# Designing a minibinder for a periplasmic heavy metal sensor from Mesonia

Target sequence: MKSIISLLLIGFLTINIQAQEVLASEVTPQIEQQVENEVKILKNKLALTGKQESLIRLKLKNFGVKEQEIIKSSLQPEEKKKAVMALKQNEVLEMRNILTDAQYNQYVSMMLEKK

Starting minibinder sequence: DDELIERLYEFAISLLEEAGGGLSEESEEAFDEAFDVLLERAERDDPQARYYISRIYLIEFLLSA

Backbone model:
């Protein structure tokens, strides 16, 4: 019992995230435009189906909102780095679930090529 | 100013690619400095800096996988 409460306080002030989640639950025009641009590129390059396109759009919007909440939070920089890393890992895993193997390999190549 | 964050981003990415499995102490310090500049700009709603931060973590994960 005591360890669970300490983990919630140490790992992430969930109260701050919930408050920022309410404020950032609305997709900003900036997030919307960035998501639309990314979805258009992915649709073209990966030949997404309508179902895949809709799922990916929803996922990217949710990621964008959560990332903004982390960046704007009162967390220390090291905690922001860890939280955004975990979000990105989850995003990639969800892309793998939505895409076929061939599409996923192309997705990875595209992401690494722009570096 | 936009050129600066682009160069910092490219520098940070080059460090990740060279590291393979981990950054040296010198590379880690340089990476942290570049990242902190990008983070400060993203906190001020710079859309390019936010994009670069997202890209850095995506690439770091894909290289480690």
């Amino acid at each position: 019992m005591k360890s669970i409460i300490s983990l919630l306080l140490i790992g992430f002030l969930t109260i701050n995230i919930q408050a920022q989640e309410v404020l950032a639950s609305e997709v900003t025009p900036q997030i919307e435009q960035q998501v639309e641009n990314e979805v258009k590129i992915l649709k073209n390059k990966l030949a997404l189906t309508g179902k895949q396109e809709s799922l990916i759009r929803l996922k990217l919007k949710n990621f964008g909102v959560k990332e903004q909440e982390i960046i704007k939070s009162s967390l220390q920089p090291e905690e922001k780095k860890k939280a955004v890393m975990a979000l990105k890992q989850n995003e990639v895993l969800e892309m793998r679930n939505i895409l076929t193997d061939a599409q996923y390999n192309q997705y990875v190549s595209m992401m690494l090529e722009k570096k | 100013d936009d050129e600066l964050i682009e160069r910092l981003y490219e520098f940070a990415i080059s460090l990740l690619e060279e590291a393979g499995g981990g950054l040296s102490e010198e590379s880690e310090e340089a990476f942290d400095e570049a990242f902190d500049v990008l983070l400060e700009r993203a906190e001020r709603d710079d859309p390019q800096a936010r994009y670069y931060i997202s890209r850095i973590y995506l690439i770091e994960f894909l290289l480690s996988a």

Every structure and binding change described here is a model's prediction, not a measurement.

## Step 1: D45Y

Problem: What happens when the binder's loop residue D45 becomes aromatic?

Solution: D45Y is predicted to bind worse than the starting sequence, which remains the parent. D45 forms a salt bridge with target K72, and the variant has no reliable pose. Tyrosine lacks the negative charge for that pairing, a likely reason for the drop.

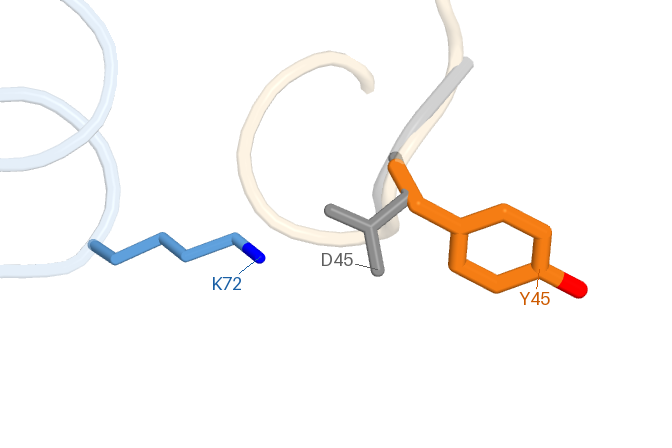
D45Y beside target K72, with the old side chain gray, the new one orange and target residues blue. Dashes in these pictures mark polar contacts in a single prediction; only those that persist from model to model count as bonds in the text.

## Step 2: L62R

Problem: How does arginine fare at L62, in the binder's third helix?

Solution: Predicted binding is weaker with L62R, so it is dropped. The leucine rests against target V92, V108, M111 and L112, whereas the arginine variant cannot be placed with confidence. This hydrophobic patch probably offers little to offset the cost of burying a charge.

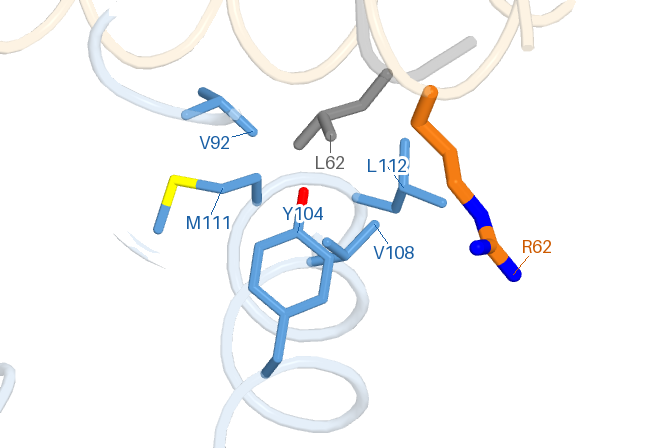
L62R with target V92, Y104, V108, M111 and L112.

## Step 3: L39Q

Problem: What does a polar side chain do at L39, in the binder's second helix?

Solution: L39Q ranks lower, and leucine stays. L39 lies against target P77 and K80; with glutamine, the docking becomes uncertain. A proline ring and a lysine's carbon chain are both nonpolar, so they may suit leucine better than an amide.

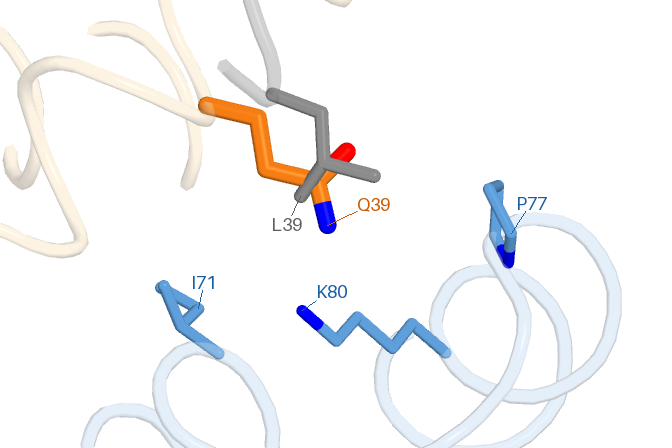
L39Q with target I71, P77 and K80.

## Step 4: L39V

Problem: And what about valine at the same position?

Solution: L39V is also predicted to weaken binding and is set aside. No dependable pose replaces leucine's packing on target P77 and K80. Valine is hydrophobic but shorter, and less comfortable in a helix. Together, the two substitutions suggest that shape matters here as well as nonpolar character.

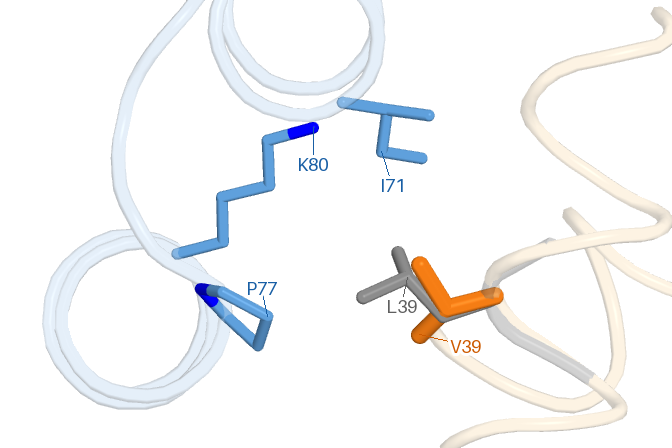
L39V laid onto the earlier design's pose, with target I71, P77 and K80.

## Step 5: D36N

Problem: What follows from neutralizing D36, in the binder's second helix?

Solution: D36N is predicted to bind better and becomes the parent sequence. The aspartate only grazes target K81, and the asparagine only grazes target P77. Elsewhere, binder E60 loses its contact with target M85. These small shifts do not explain the gain.

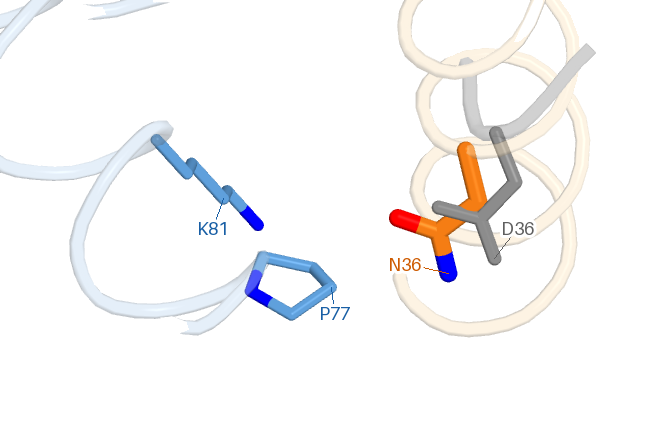
D36N with target P77 and K81.

## Step 6: L63E

Problem: How does an acid fare at L63, near the end of the binder's third helix?

Solution: L63E ranks far lower than the parent sequence and is discarded. L63 sits against target L112, while the variant settles into no convincing arrangement. A carboxylate is presumably a poor partner for that leucine.

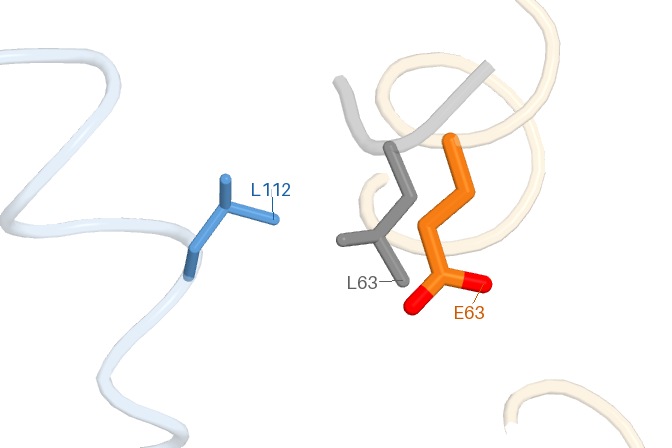
L63E with target L112.

## Step 7: L63F

Problem: What if binder position 63 takes phenylalanine instead?

Solution: Predicted binding is much weaker with L63F too, so the parent sequence stands. Again, the leucine contact with target L112 gives way to an uncertain pose. Since both an acid and a hydrophobic ring fare badly, the site seems to favor leucine's aliphatic shape.

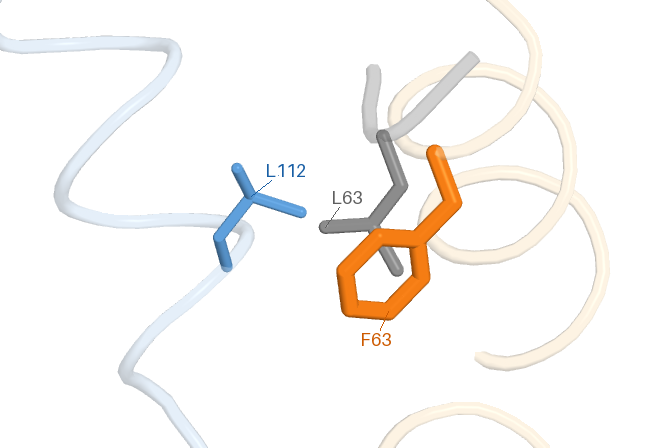
L63F with target L112.

## Step 8: A42S

Problem: What does adding a hydroxyl to A42, in the binder's second helix, do?

Solution: A42S is predicted to bind far worse and is not kept. Alanine's methyl group meets target I71, but the serine variant has no trustworthy placement. Isoleucine's side chain cannot hydrogen bond to a hydroxyl, and serine favors helices less than alanine does; either could contribute.

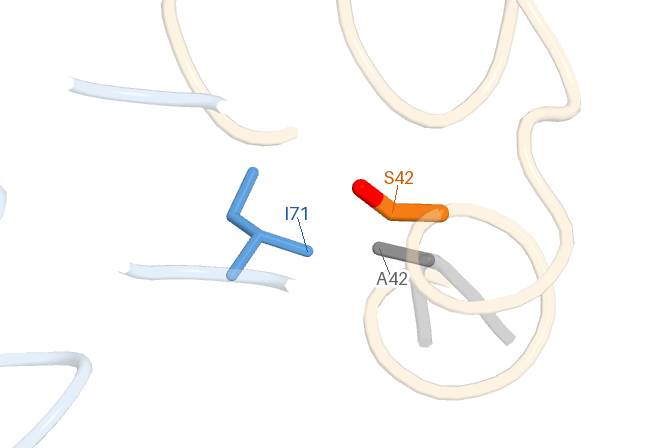
A42S with target I71.

## Step 9: S54M

Problem: How does methionine compare with S54, in the binder's third helix?

Solution: S54M ranks much worse, leaving serine in place. S54 hydrogen bonds to target K88, and the model cannot confidently dock the variant. Methionine gives up the hydroxyl and needs more room, so lost bonding, crowding or both may be responsible.

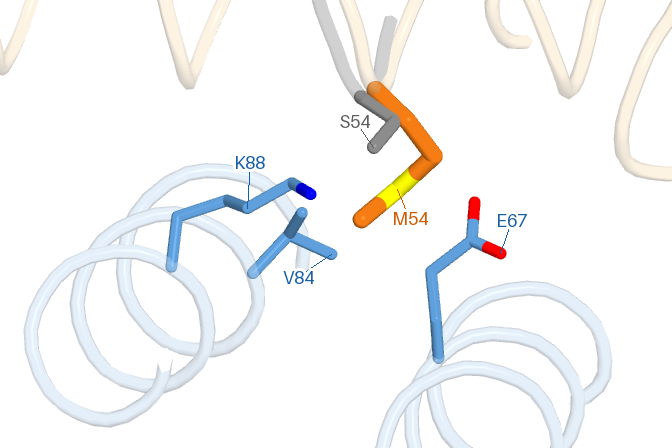
S54M with target E67, V84 and K88.

## Step 10: F61M

Problem: What happens when F61, in the binder's third helix, becomes a flexible methionine?

Solution: F61M is predicted to weaken binding, and phenylalanine is retained. The ring covers target Q89 and V92, while methionine keeps only Q89. Binder E60 regains target M85, but binder E43 loses its backbone hydrogen bond to target K72, and binder R50 leaves target I31. The ring may help steady the wider interface.

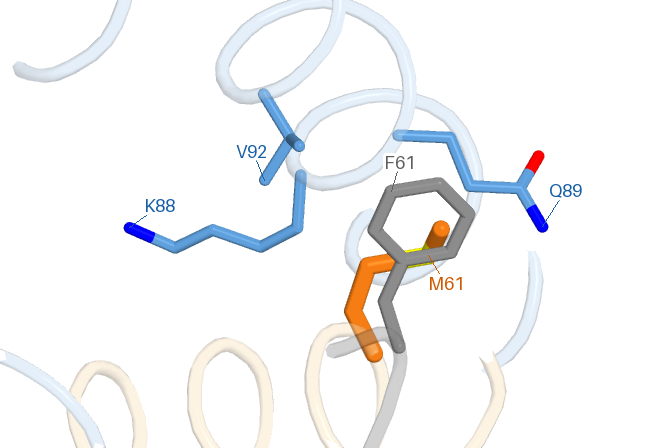
F61M with target K88, Q89 and V92.

## Step 11: L58Y

Problem: What does tyrosine do at L58, in the binder's third helix?

Solution: Predicted binding is far weaker with L58Y, which goes no further. In the parent sequence, L58 nestles against target K88 and M111. The variant's pose is unresolved, perhaps because a rigid ring with a polar tip does not fit the same space.

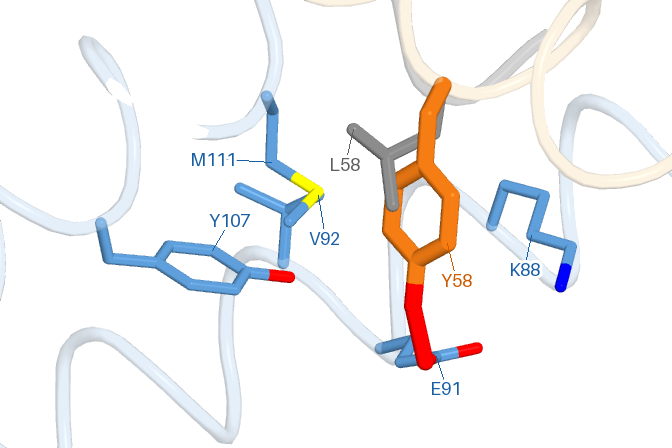
L58Y with target K88, E91, V92, Y107 and M111.

## Step 12: D45G

Problem: What comes of removing the side chain from the binder's loop residue D45?

Solution: D45G ranks far lower, so aspartate remains. Glycine cannot make the salt bridge to target K72, and no reliable pose emerges. Because tyrosine and glycine both rank lower despite their different sizes, the missing charge is a plausible common cause.

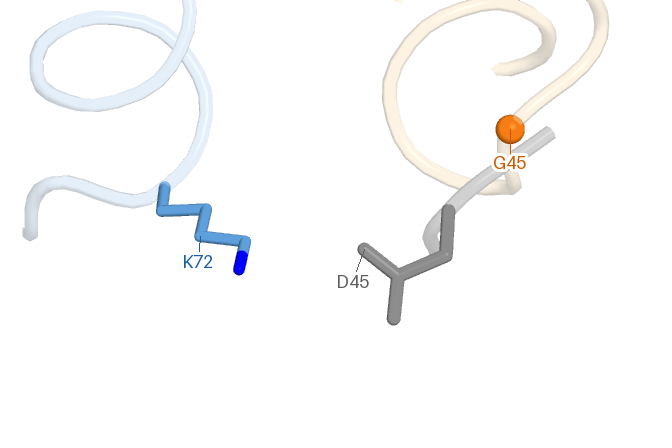
D45G with target K72.

## Step 13: R50F

Problem: How does an aromatic ring compare with R50, early in the binder's third helix?

Solution: R50F is predicted to strengthen binding greatly, making D36N/R50F the parent sequence. Arginine touches target I31 and I71 and hydrogen bonds to Q68 and the G64 backbone. Phenylalanine instead lies against target E67, Q68 and I71. Binder P47 also regains target Q30, and binder S54 gains a hydrogen bond to target E67.

The ring probably suits the surface formed by I71 and the carbon portions of E67 and Q68. Arginine's hydrogen bonds may be worth less than they appear, since its charged group must shed water to make them.

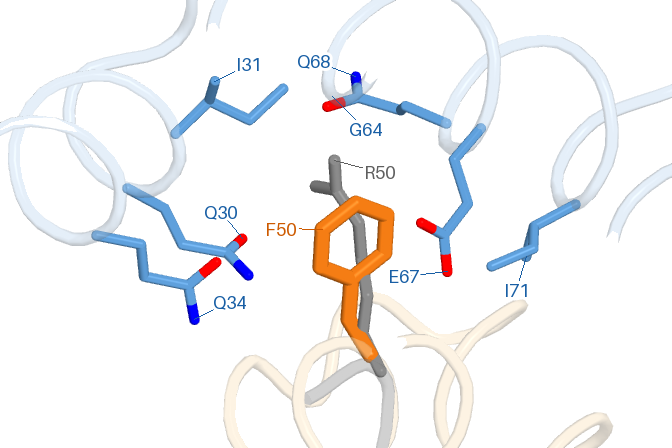
R50F with target Q30, I31, Q34, G64, E67, Q68 and I71.

## Step 14: Y9W

Problem: What is the effect of a larger ring at Y9, in the binder's first helix?

Solution: Y9W is predicted to bind much worse and is left behind. Tyrosine just brushes target K115, tryptophan just brushes target K114, and binder L58 picks up target V92. The contacts do not account for so large a drop.

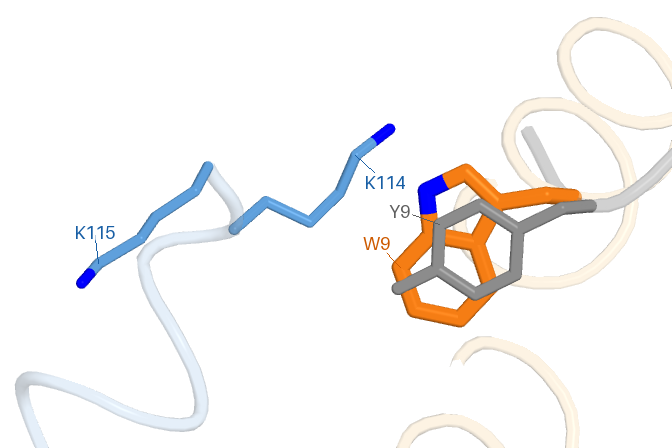
Y9W with target K114 and K115.

## Step 15: D45Q

Problem: How does a neutral amide fare at the binder's loop residue D45?

Solution: D45Q ranks far worse, and the parent sequence is unchanged. The salt bridge to target K72 again gives way to uncertain docking. Glutamine can hydrogen bond but carries no charge, which supports the inference that this position needs its acid.

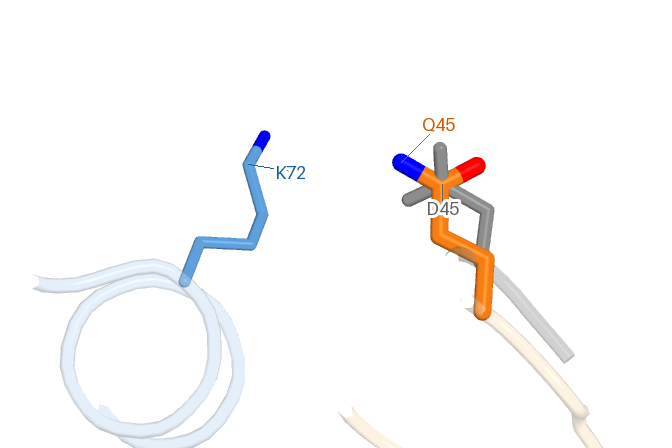
D45Q with target K72.

## Step 16: A65Q

Problem: What happens when the binder's C-terminal A65 becomes glutamine?

Solution: Predicted binding is stronger with A65Q, so the parent sequence becomes D36N/R50F/A65Q. Neither alanine nor glutamine makes a lasting contact with the target. A polar residue is reasonable at a chain end, but the interface offers no explanation for the gain.

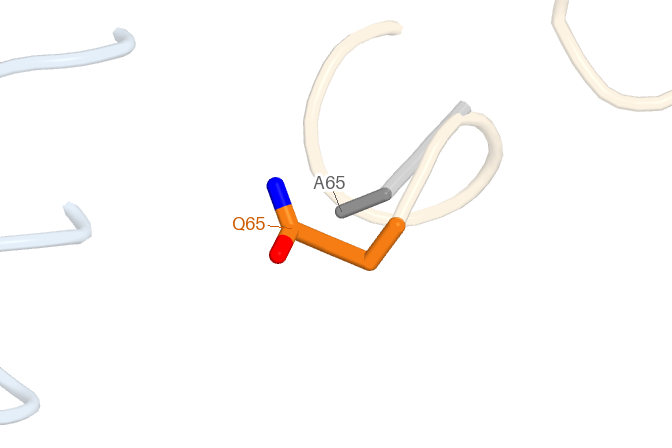
A65Q, with no target residue close enough to be drawn.

## Step 17: F61L

Problem: How does leucine compare with F61, in the binder's third helix?

Solution: F61L ranks much lower and is not carried forward. Leucine keeps the ring's contacts with target Q89 and V92 and adds K88, which binder Y57 loses. Binder E60 regains target M85, and binder D32 moves away from the like-charged target E78. These changes do not clearly explain the drop. With methionine also ranking lower, the flat aromatic shape seems to matter.

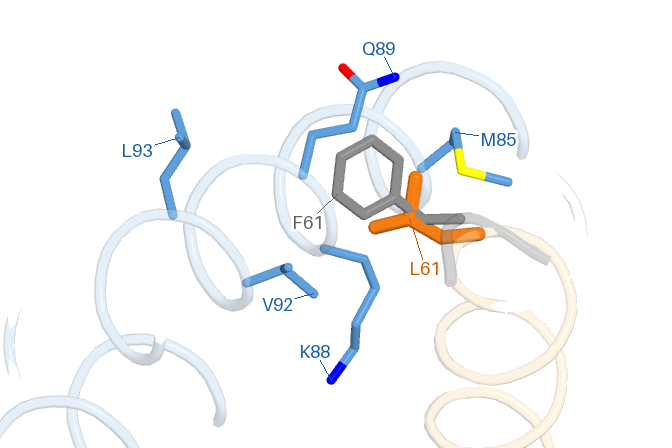
F61L with target M85, K88, Q89, V92 and L93.

## Step 18: E17R

Problem: What does reversing the charge of E17, in the binder's first helix, do?

Solution: E17R ranks about the same, and the parent sequence is kept. Glutamate has no persistent target contact, while arginine hydrogen bonds to the backbone of target L112. Water may compete for that bond, leaving little net benefit.

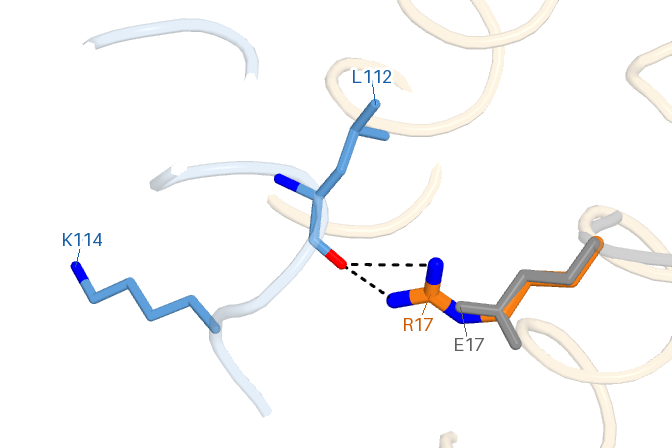
E17R with target L112 and K114.

## The resulting design

The best design overall is D36N/R50F/A65Q. It is predicted to bind far better than the starting sequence, and its interface is modelled with confidence.

Final sequence: DDELIERLYEFAISLLEEAGGGLSEESEEAFDEAFNVLLERAERDDPQAFYYISRIYLIEFLLSQ

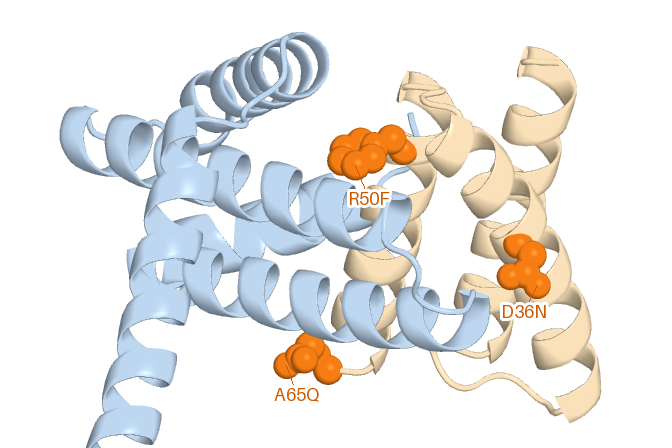
The final complex, with the target pale blue, the binder pale orange and side chains that differ from the start as orange spheres.

## What this target wants from a binder

The predictions favor closely fitted nonpolar side chains on the binder's second and third helices. Around target I71, they favor leucine at 39, alanine at 42 and phenylalanine at 50, the source of the largest predicted gain. Further along, they favor phenylalanine at 61 against target Q89 and V92, and leucines at 58, 62 and 63 across the patch of target V92, V108, M111 and L112.

Among polar contacts, the predictions favor binder D45 paired with target K72, and a small hydroxyl at 54 between target E67 and K88. The final model also has salt bridges from binder D32 and E43 to target K81 and K80, with binder F35 on K81 and Y57 along target K81, V84, M85 and K88. Those binder positions are not tested here. Binder N36 and Q65 are favored, and W9 disfavored, for reasons the contacts leave open.

The changes to avoid are those that remove the acid at 45, crowd position 54, or put polar or charged groups against the hydrophobic patches. Hydrophobicity alone is not enough either: valine at 39, methionine or leucine at 61 and phenylalanine at 63 are all predicted to bind worse than the residues they replace.